# Designing a helical minibinder against a HicB-like antitoxin

The target is a HicB-like antitoxin domain-containing protein from Gammaproteobacteria: MRYPVALHTDDGKSFGVTVPDIPGCFSAGESEDEALDNAREAILGHLELLAEAGEEIPSALPISDHRHNPDLEGAIWGFVEVDVAPFLGKAEKINITVPSLVLRRIDRYVQSHPEEARSRSAFLTEAALERMHKSHPGDLGL

The starting binder is a 68-residue miniprotein: MRRLLRERIEAEREAALVFYAVSRGEIGLEEAEELLREAFERNPEYNEIALERAMRQLRRIAEERARR

The predicted pose of the binder on its target:
């Protein structure tokens, strides 16, 4: 999952980082690169906290959804990609029926886009979360 | 170095817990601000810019909760 991150600086030397989709998740750095590296560790630590508490993992929204937030005015926007699968709960094996042509298209897509999904299961999981959030943002039970 | 990393992780965790407590109505804004500042002071990787942004976010969450 790719979380947008907002960097702020007064002097171009020290940076504060917020993660708009993960309230209470912050980092800092003495360069953009350091701040982004620290943000990755902060996000991973925050997601571990949520998983330990049995809370749902926040969905990542586009930067365009955050542009209207006055607290983020003047942000330098970046992204931090993290694998959220470890924090979604224990994996369960299930049997499902999928039309064979659709399944072949999924497998071909996964093979050609490893940066988006590493497996059939990862693809299906992310697609399901994305569809539920996109259709009914308030109905995720978070 | 390992000590500083542990202190950073602990402080980041404490800051997150403050936000969840406010969002659930378990503590008030004044207590939350004190706890958040203490967590930021223990994190050697934090700075004043990050603290200011965190305080803005905390106050917004508390205001949204109070409007109910």
């Amino acid at each position: 999952m790719r979380y947008p991150v907002a960097l702020h600086t007064d002097d171009g030397k020290s940076f504060g980082v917020t993660v708009p989709d993960i309230p209470g998740c912050f980092s800092a750095g003495e360069s953009e690169d350091e701040a982004l590296d620290n943000a990755r560790e902060a996000i991973l630590g925050h997601l571990e906290l949520l998983a330990e508490a049995g809370e749902e993992i926040p969905s990542a929204l586009p930067i365009s959804d955050h542009r209207h937030n006055p607290d983020l005015e003047g942000a330098i926007w970046g992204f931090v990609e993290v694998d959220v699968a470890p924090f979604l709960g224990k994996a369960e094996k299930i049997n499902i029926t999928v039309p064979s042509l659709v399944l072949r298209r999924i497998d071909r897509y996964v093979q050609s886009h490893p940066e988006e999904a590493r497996s059939r299961s990862a693809f299906l999981t992310e697609a399901a979360l994305e569809r539920m959030h996109k259709s009914h943002p308030g109905d995720l039970g978070l | 170095m390992r000590r500083l990393l542990r202190e950073r992780i602990e402080a980041e965790r404490e800051a997150a817990l403050v936000f969840y407590a406010v969002s659930r109505g378990e503590i008030g804004l004044e207590e939350a601000e004190e706890l958040l500042r203490e967590a930021f002071e223990r994190n050697p990787e934090y700075n004043e810019i990050a603290l200011e942004r965190a305080m803005r976010q905390l106050r917004r969450i508390a205001e949204e909760r109070a409007r109910r």

The target site comprises strands carrying His8, Thr18 and Phe26, a helical stretch from Asn38 to Ala53, and loops bearing Asp10, Pro23, Gly24, Glu55 and Asp71. Nothing here is measured: every structure and every effect on binding is a model's prediction.

Each design mutates the template, the best binder so far, and replaces it only by improving on it. Mutations always refer to the binder, and the residues they contact belong to the target.

## The target's strands and nearby acidic residues

The first design combines p.Ile9Arg and p.Tyr20Leu in helix 1 with p.Arg53Gln in helix 3. The starting binder has no reliable pose from which to read contacts. The variant should bind more tightly, and becomes the template. Arg9 forms a salt bridge with target Glu41, Leu20 rests against Glu55, and Gln53 packs on His8 and Thr18 while hydrogen-bonding to the Asp71 backbone. Any of these may help settle the pose.

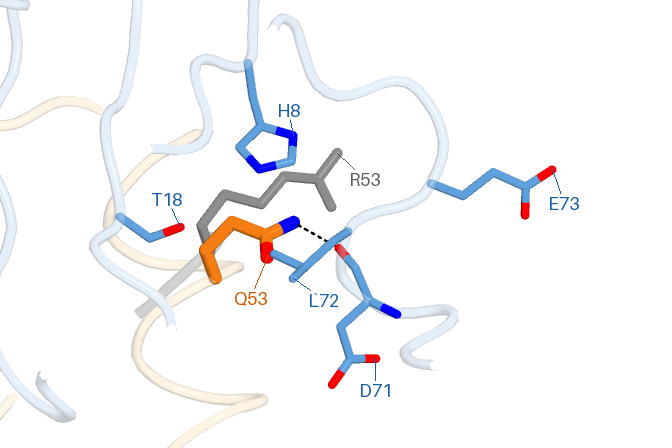
The p.Arg53Gln site near target His8, Thr18 and Asp71, with the old side chain gray, the new one orange and target residues blue. Each close-up shows one of several predicted models, with close polar atoms joined by dashes; the discussion ignores those that don't recur across predictions.

Next come p.Glu12Lys, p.Arg56Thr, p.Gln57Met and p.Ile61Asp. Binder Glu12 grazes target Phe26 and Ala42, Arg56 lies against Asp71, Gln57 meets Phe26 and hydrogen-bonds to the Gly24 backbone, and Ile61 covers Pro23. The set is a predicted loss for binding. Met57 spreads over more surface but cannot keep the hydrogen bond, while Lys12 and Asp61 make no lasting contact. Extra packing apparently fails to repay these losses.

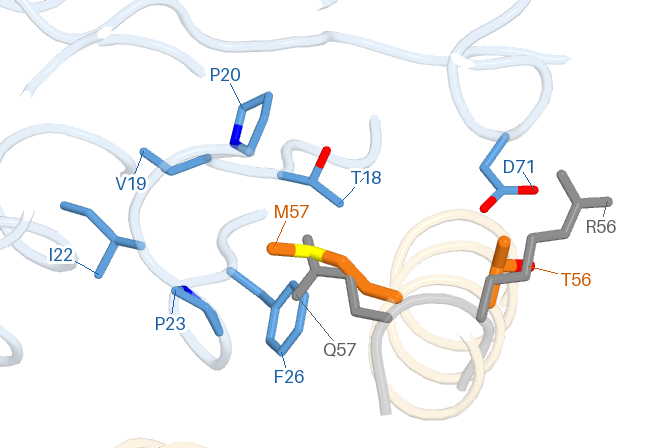
The p.Gln57Met and p.Arg56Thr sites near target Pro23, Phe26 and Asp71.

The mutations p.Glu12Gln and p.Tyr46Leu replace residues that only brush target Phe26, one in helix 1 and one in a loop. The pair is predicted to favor binding and is kept. Gln12 hydrogen-bonds to the Phe26 backbone, and Leu46 packs against Ser27. Unlike a carboxylate, an amide can donate as well as accept hydrogen bonds, which may suit this strand.

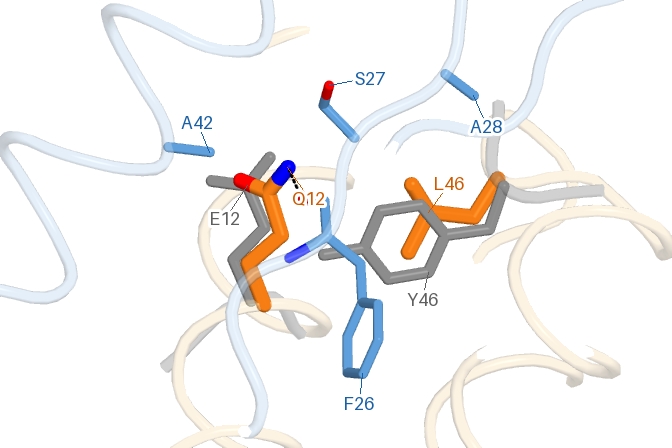
The p.Glu12Gln and p.Tyr46Leu sites near target Phe26, Ser27 and Ala42.

With p.Leu17Tyr, p.Arg56Gln and p.Gln57Arg, the contacts in play are target Leu49, Asp71 and Gly24/Phe26, respectively. This variant should bind far less tightly than the template. Tyr17 still reaches Leu49, but Gln56 scarcely meets Asp71, and Arg57 shifts to Pro20 and Pro23. Helix 3 probably loses useful anchoring.

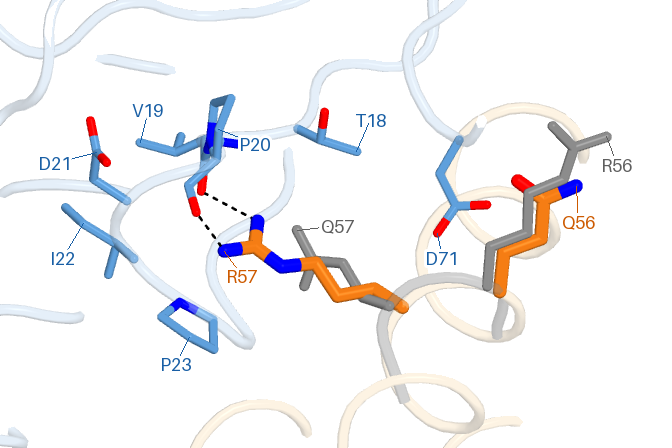
The p.Gln57Arg and p.Arg56Gln sites near target Pro20, Pro23 and Asp71.

## The surface around target Phe26

Consider p.Arg8Met, p.Phe19Ala and p.Ala50Leu. Binder Arg8 hydrogen-bonds to target Asn38, Phe19 covers Pro23, Gly24 and Phe26, and Ala50 skims Gly16, Phe26 and Ser27. The combination is binding-neutral in the model, so the template stands. Ala19 gives up most of the ring's contact, while Met8 gains Ala28 and Leu50 gains Gly16. Gains and losses may cancel.

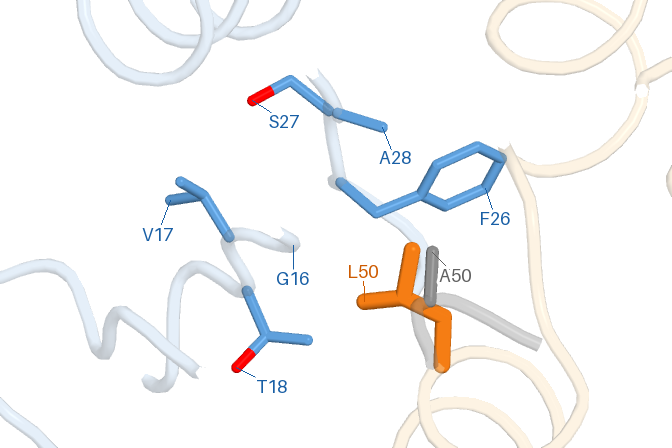
The p.Ala50Leu site near target Gly16, Phe26 and Ser27.

Another design carries p.Arg9Lys, p.Phe19Arg, p.Arg24Pro and p.Leu46Phe. The old residues engage, in order, target Glu41, the Phe26 patch, Glu55 and the Ala53 backbone, and Ser27. Together the mutations strongly disfavor predicted binding, and no reliable pose remains. Proline disrupts helices and arginine suits a nonpolar patch poorly, so there are several suspects.

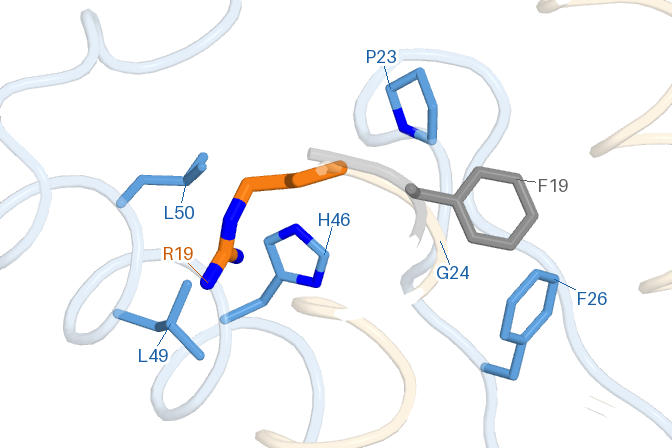
The p.Phe19Arg site near target Pro23, Gly24 and Phe26, with the variant laid onto the template's pose.

Now take p.Leu5Thr, p.Arg13Leu, p.Phe19Leu and p.Arg56Gln. Binder Leu5 has no steady partner, Arg13 lies on target Leu49, Phe19 on the Phe26 patch and Arg56 on Asp71. The variant should bind much more weakly. Its pose is too uncertain to explain why, though removing two arginines opposite an acidic surface is a plausible cause.

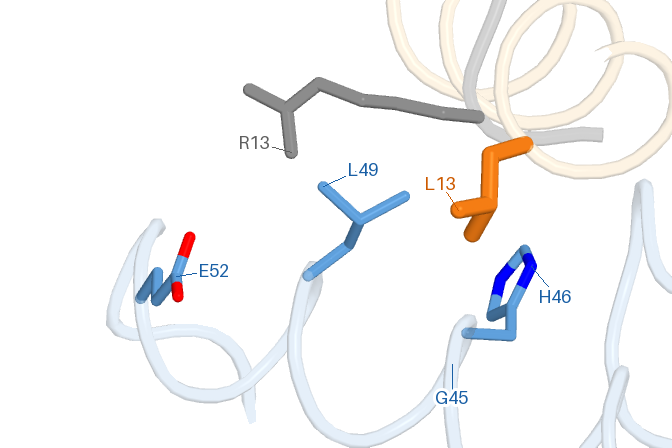
The p.Arg13Leu site near target His46, Leu49 and Glu52.

## Helix 3 and the loop before it

The mutations p.Glu45Phe, p.Ile49Tyr and p.Gln57Met alter a light touch on target Ala28, packing across His8, Thr9, Ser14 and Gly16, and the Gly24 hydrogen bond, respectively. They are a large predicted loss. Residue 45 gains a backbone hydrogen bond with Ala28, but Tyr49 only grazes Asp10 and Gly16, and Met57 again forfeits the bond to Gly24. Tyrosine may be too bulky for isoleucine's seat.

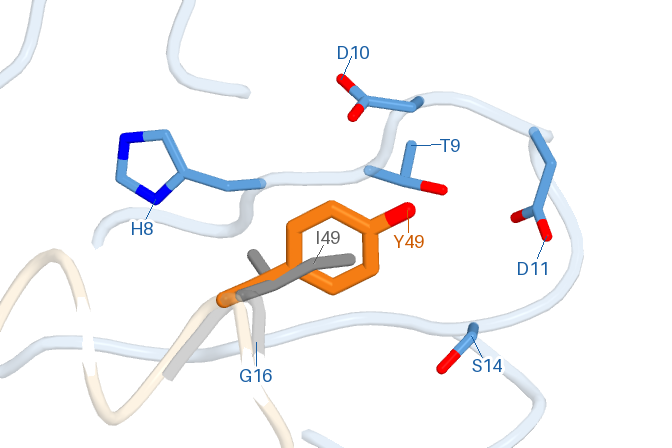
The p.Ile49Tyr site near target His8, Asp10 and Gly16.

In p.Arg8Glu with p.Arg60Tyr, the old arginines hydrogen-bond to target Asn38 and form a salt bridge with Asp71, respectively. The pair is expected to disfavor binding. Neither replacement finds a steady partner. Since a design with Met8 is tolerated, the likelier causes are the lost bridge or the added negative charge.

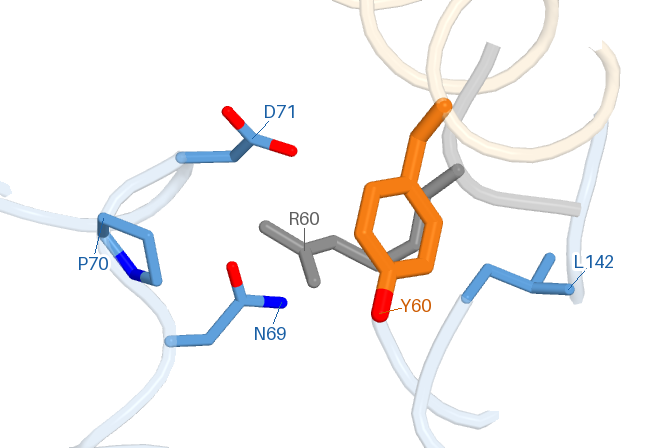
The p.Arg60Tyr site near target Asn69, Pro70 and Asp71.

Next are p.Leu5Glu, p.Leu20Tyr, p.Asn47Gly and p.Gln53Leu. Binder Leu5 is free, Leu20 meets target Glu55, Asn47 hydrogen-bonds to the Phe15 backbone, and Gln53 packs on His8 and Thr18. The variant should bind far less tightly, and has no dependable pose. Like the starting binder, it has Tyr20 and lacks Gln53, which suggests that one of these positions matters.

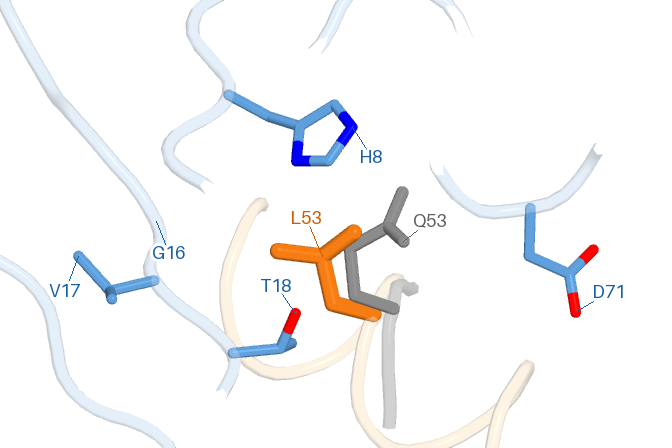
The p.Gln53Leu site near target His8, Thr18 and Asp71.

Smaller side chains arrive with p.Phe19Ser, p.Asn47Ala, p.Ile49Thr and p.Gln53Thr, at positions contacting the target's Phe26 patch, Phe15 backbone, His8–Gly16 surface and His8/Thr18, respectively. This is a computed loss for binding. Ser19 hydrogen-bonds to the Pro23 and Gly24 backbone and Thr53 retains Thr18, but Ala47 disengages and Thr49 barely reaches the target. Thinner packing probably outweighs the new bonds.

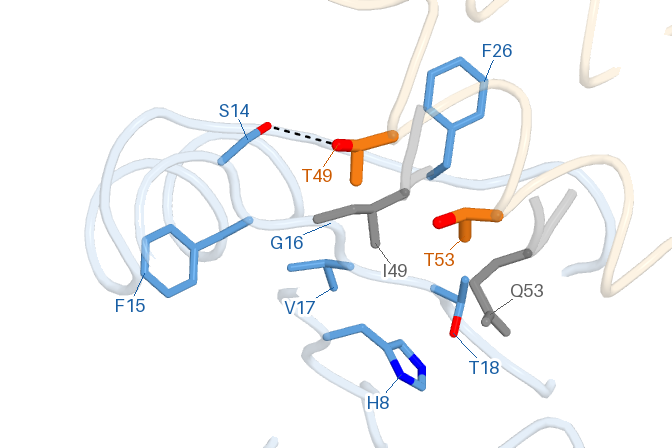
The p.Ile49Thr and p.Gln53Thr sites near target Ser14, Gly16 and Thr18.

The pair p.Met1Arg and p.Gln53Ala changes the free N-terminus and the contact with target His8 and Thr18. It has a neutral predicted influence and is not kept. Arg1 stays free, and Ala53 still touches His8. Binder Arg9 and Gln12 lose their polar bonds while Leu20 gains target Leu50. Glutamine at 53 therefore seems dispensable here.

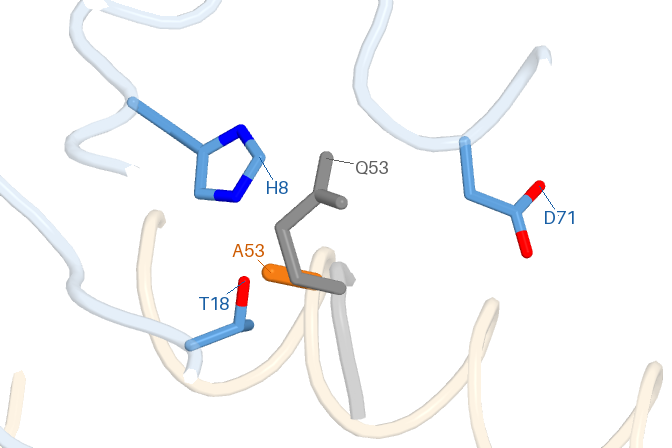
The p.Gln53Ala site near target His8, Thr18 and Asp71.

## The helix 1 face and the interface rim

For p.Ala15Ile and p.Glu52Arg, binder Ala15 sits on target Phe26, while Glu52 has no steady partner. The variant should bind far more tightly, and becomes the template. Ile15 puts a larger nonpolar group against Phe26, and Arg52 forms a salt bridge with Asp10. Better burial and better charge matching are both plausible, and their shares cannot be separated.

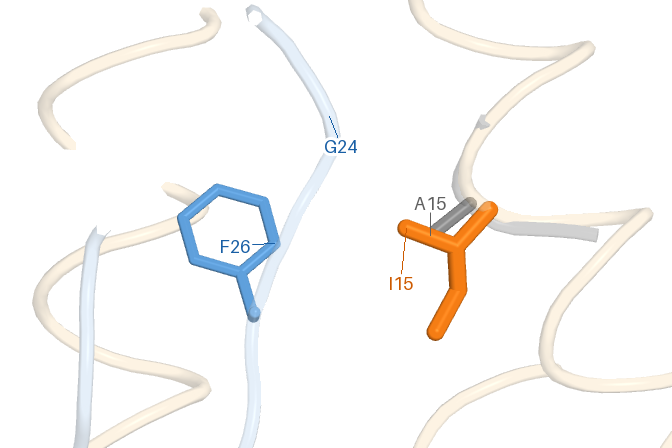
The p.Ala15Ile site near target Gly24 and Phe26.

Then come p.Arg13Trp and p.Phe19His. Binder Arg13 now both packs on target Leu49 and forms a salt bridge with Glu52, while Phe19 covers its usual patch. The pair is a modelled loss. Trp13 keeps the packing and hydrogen-bonds to the Gly45 backbone, but cannot form the bridge. His19 loses Pro23, and binder Leu20 also lets go. Rings seem to compensate poorly for the lost charge and nonpolar cover.

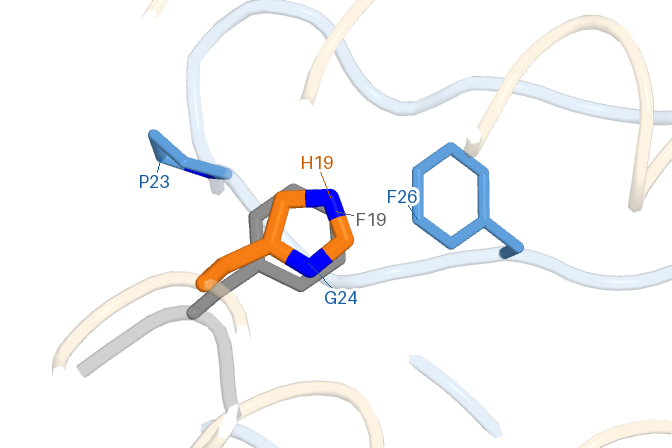
The p.Phe19His site near target Pro23, Gly24 and Phe26.

Among p.Val22Leu, p.Ser23Ala, p.Asn43Ser and p.Asn47Gly, only the last replaces a contacting residue: Asn47 meets target Ala28 and the Phe15 backbone. The set is predicted to favor binding and is carried forward. No new residue holds the target, although binder Arg8 and Arg9 now form salt bridges with Glu41. The benefit may be indirect, since alanine stabilizes helices and glycine eases turns.

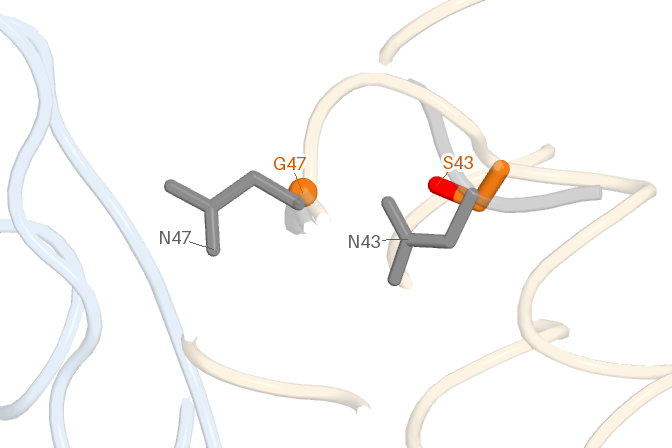
The p.Asn47Gly and p.Asn43Ser sites, with the old binder laid onto the new pose and no target residue close enough to draw.

With p.Arg2Ser, p.Leu5Glu and p.Glu45Ser, the first two positions are free and Glu45 skims target Ala28. The variant should bind more tightly, and becomes the template. Contacts at these positions are unchanged and explain little, though binder Gln12 gains a hydrogen bond to target Ser27. Glu5 and Gly47 are now both accepted, making them less likely causes of the earlier loss of pose.

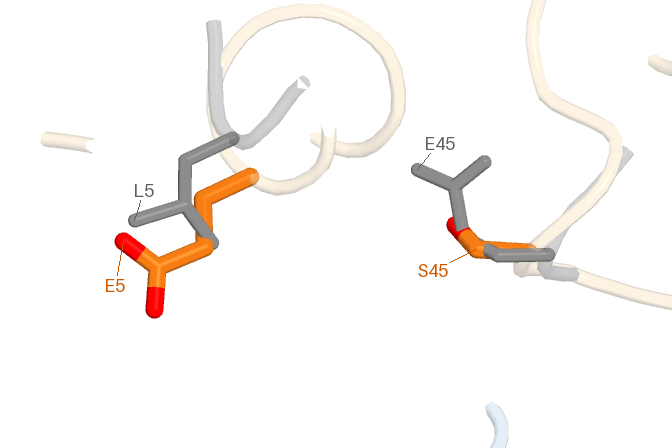
The p.Glu45Ser and p.Leu5Glu sites, with no target residue close enough to draw.

The mutations p.Arg8His, p.Gln12Glu and p.Ala16Thr affect a slight contact with target Asn38, hydrogen bonds to Phe26 and Ser27, and packing on His46 and Leu49, respectively. They are a large predicted loss. Thr16 adds a hydrogen bond to His46, but His8 disengages and Glu12 loses both of glutamine's bonds. This again points to an amide at 12, without isolating it.

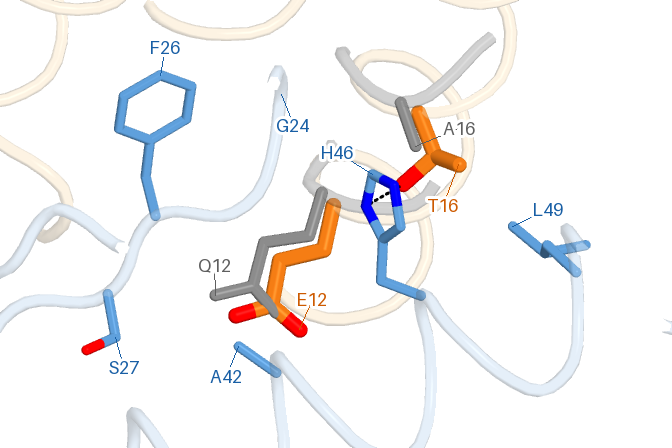
The p.Ala16Thr and p.Gln12Glu sites near target Phe26, Ser27, His46 and Leu49.

## The assembled interface

The best design is the template that acquires p.Arg2Ser, p.Leu5Glu and p.Glu45Ser. It has a confidently modelled interface and is predicted to bind far better than the start: MSRLERERREAQREIALVFLALARGEIGLEEAEELLREAFERSPSLGEIALRQAMRQLRRIAEERARR

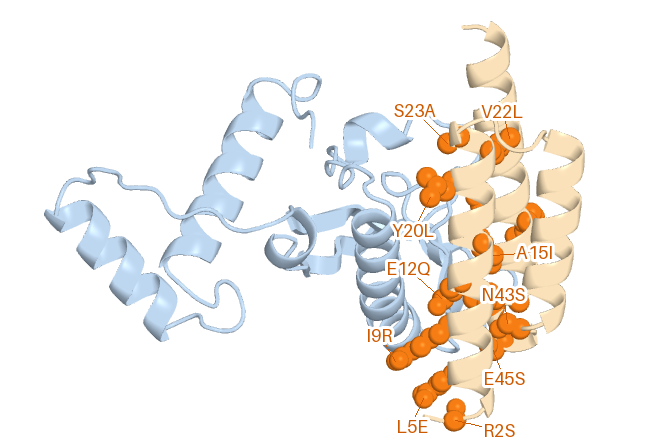
The final complex, with the target pale blue, the binder pale orange and side chains that differ from the start as orange spheres.

The predictions favor nonpolar cover over target Phe26 and Gly24, supplied by binder Ile15 and Phe19, with Ala54 also on Phe26. Binder Ala16 and Leu17 cover target Leu49, Leu20 meets Glu55, Leu46 meets Ser27, and Ile49 fits against His8 and Gly16. Glutamines at binder positions 12 and 57 hydrogen-bond to the backbone of target Phe26 and Gly24.

Around this core, the predictions favor arginines facing target acids: binder Arg13 to Glu52, Arg24 to Glu55, Arg52 to Asp10, and Arg56 and Arg60 to Asp71. They argue against removing those arginines, placing a charge at 12, replacing Gln57, putting tyrosine or threonine at 49, or putting proline within helix 1. Because every design changes several residues, each of these preferences remains an inference.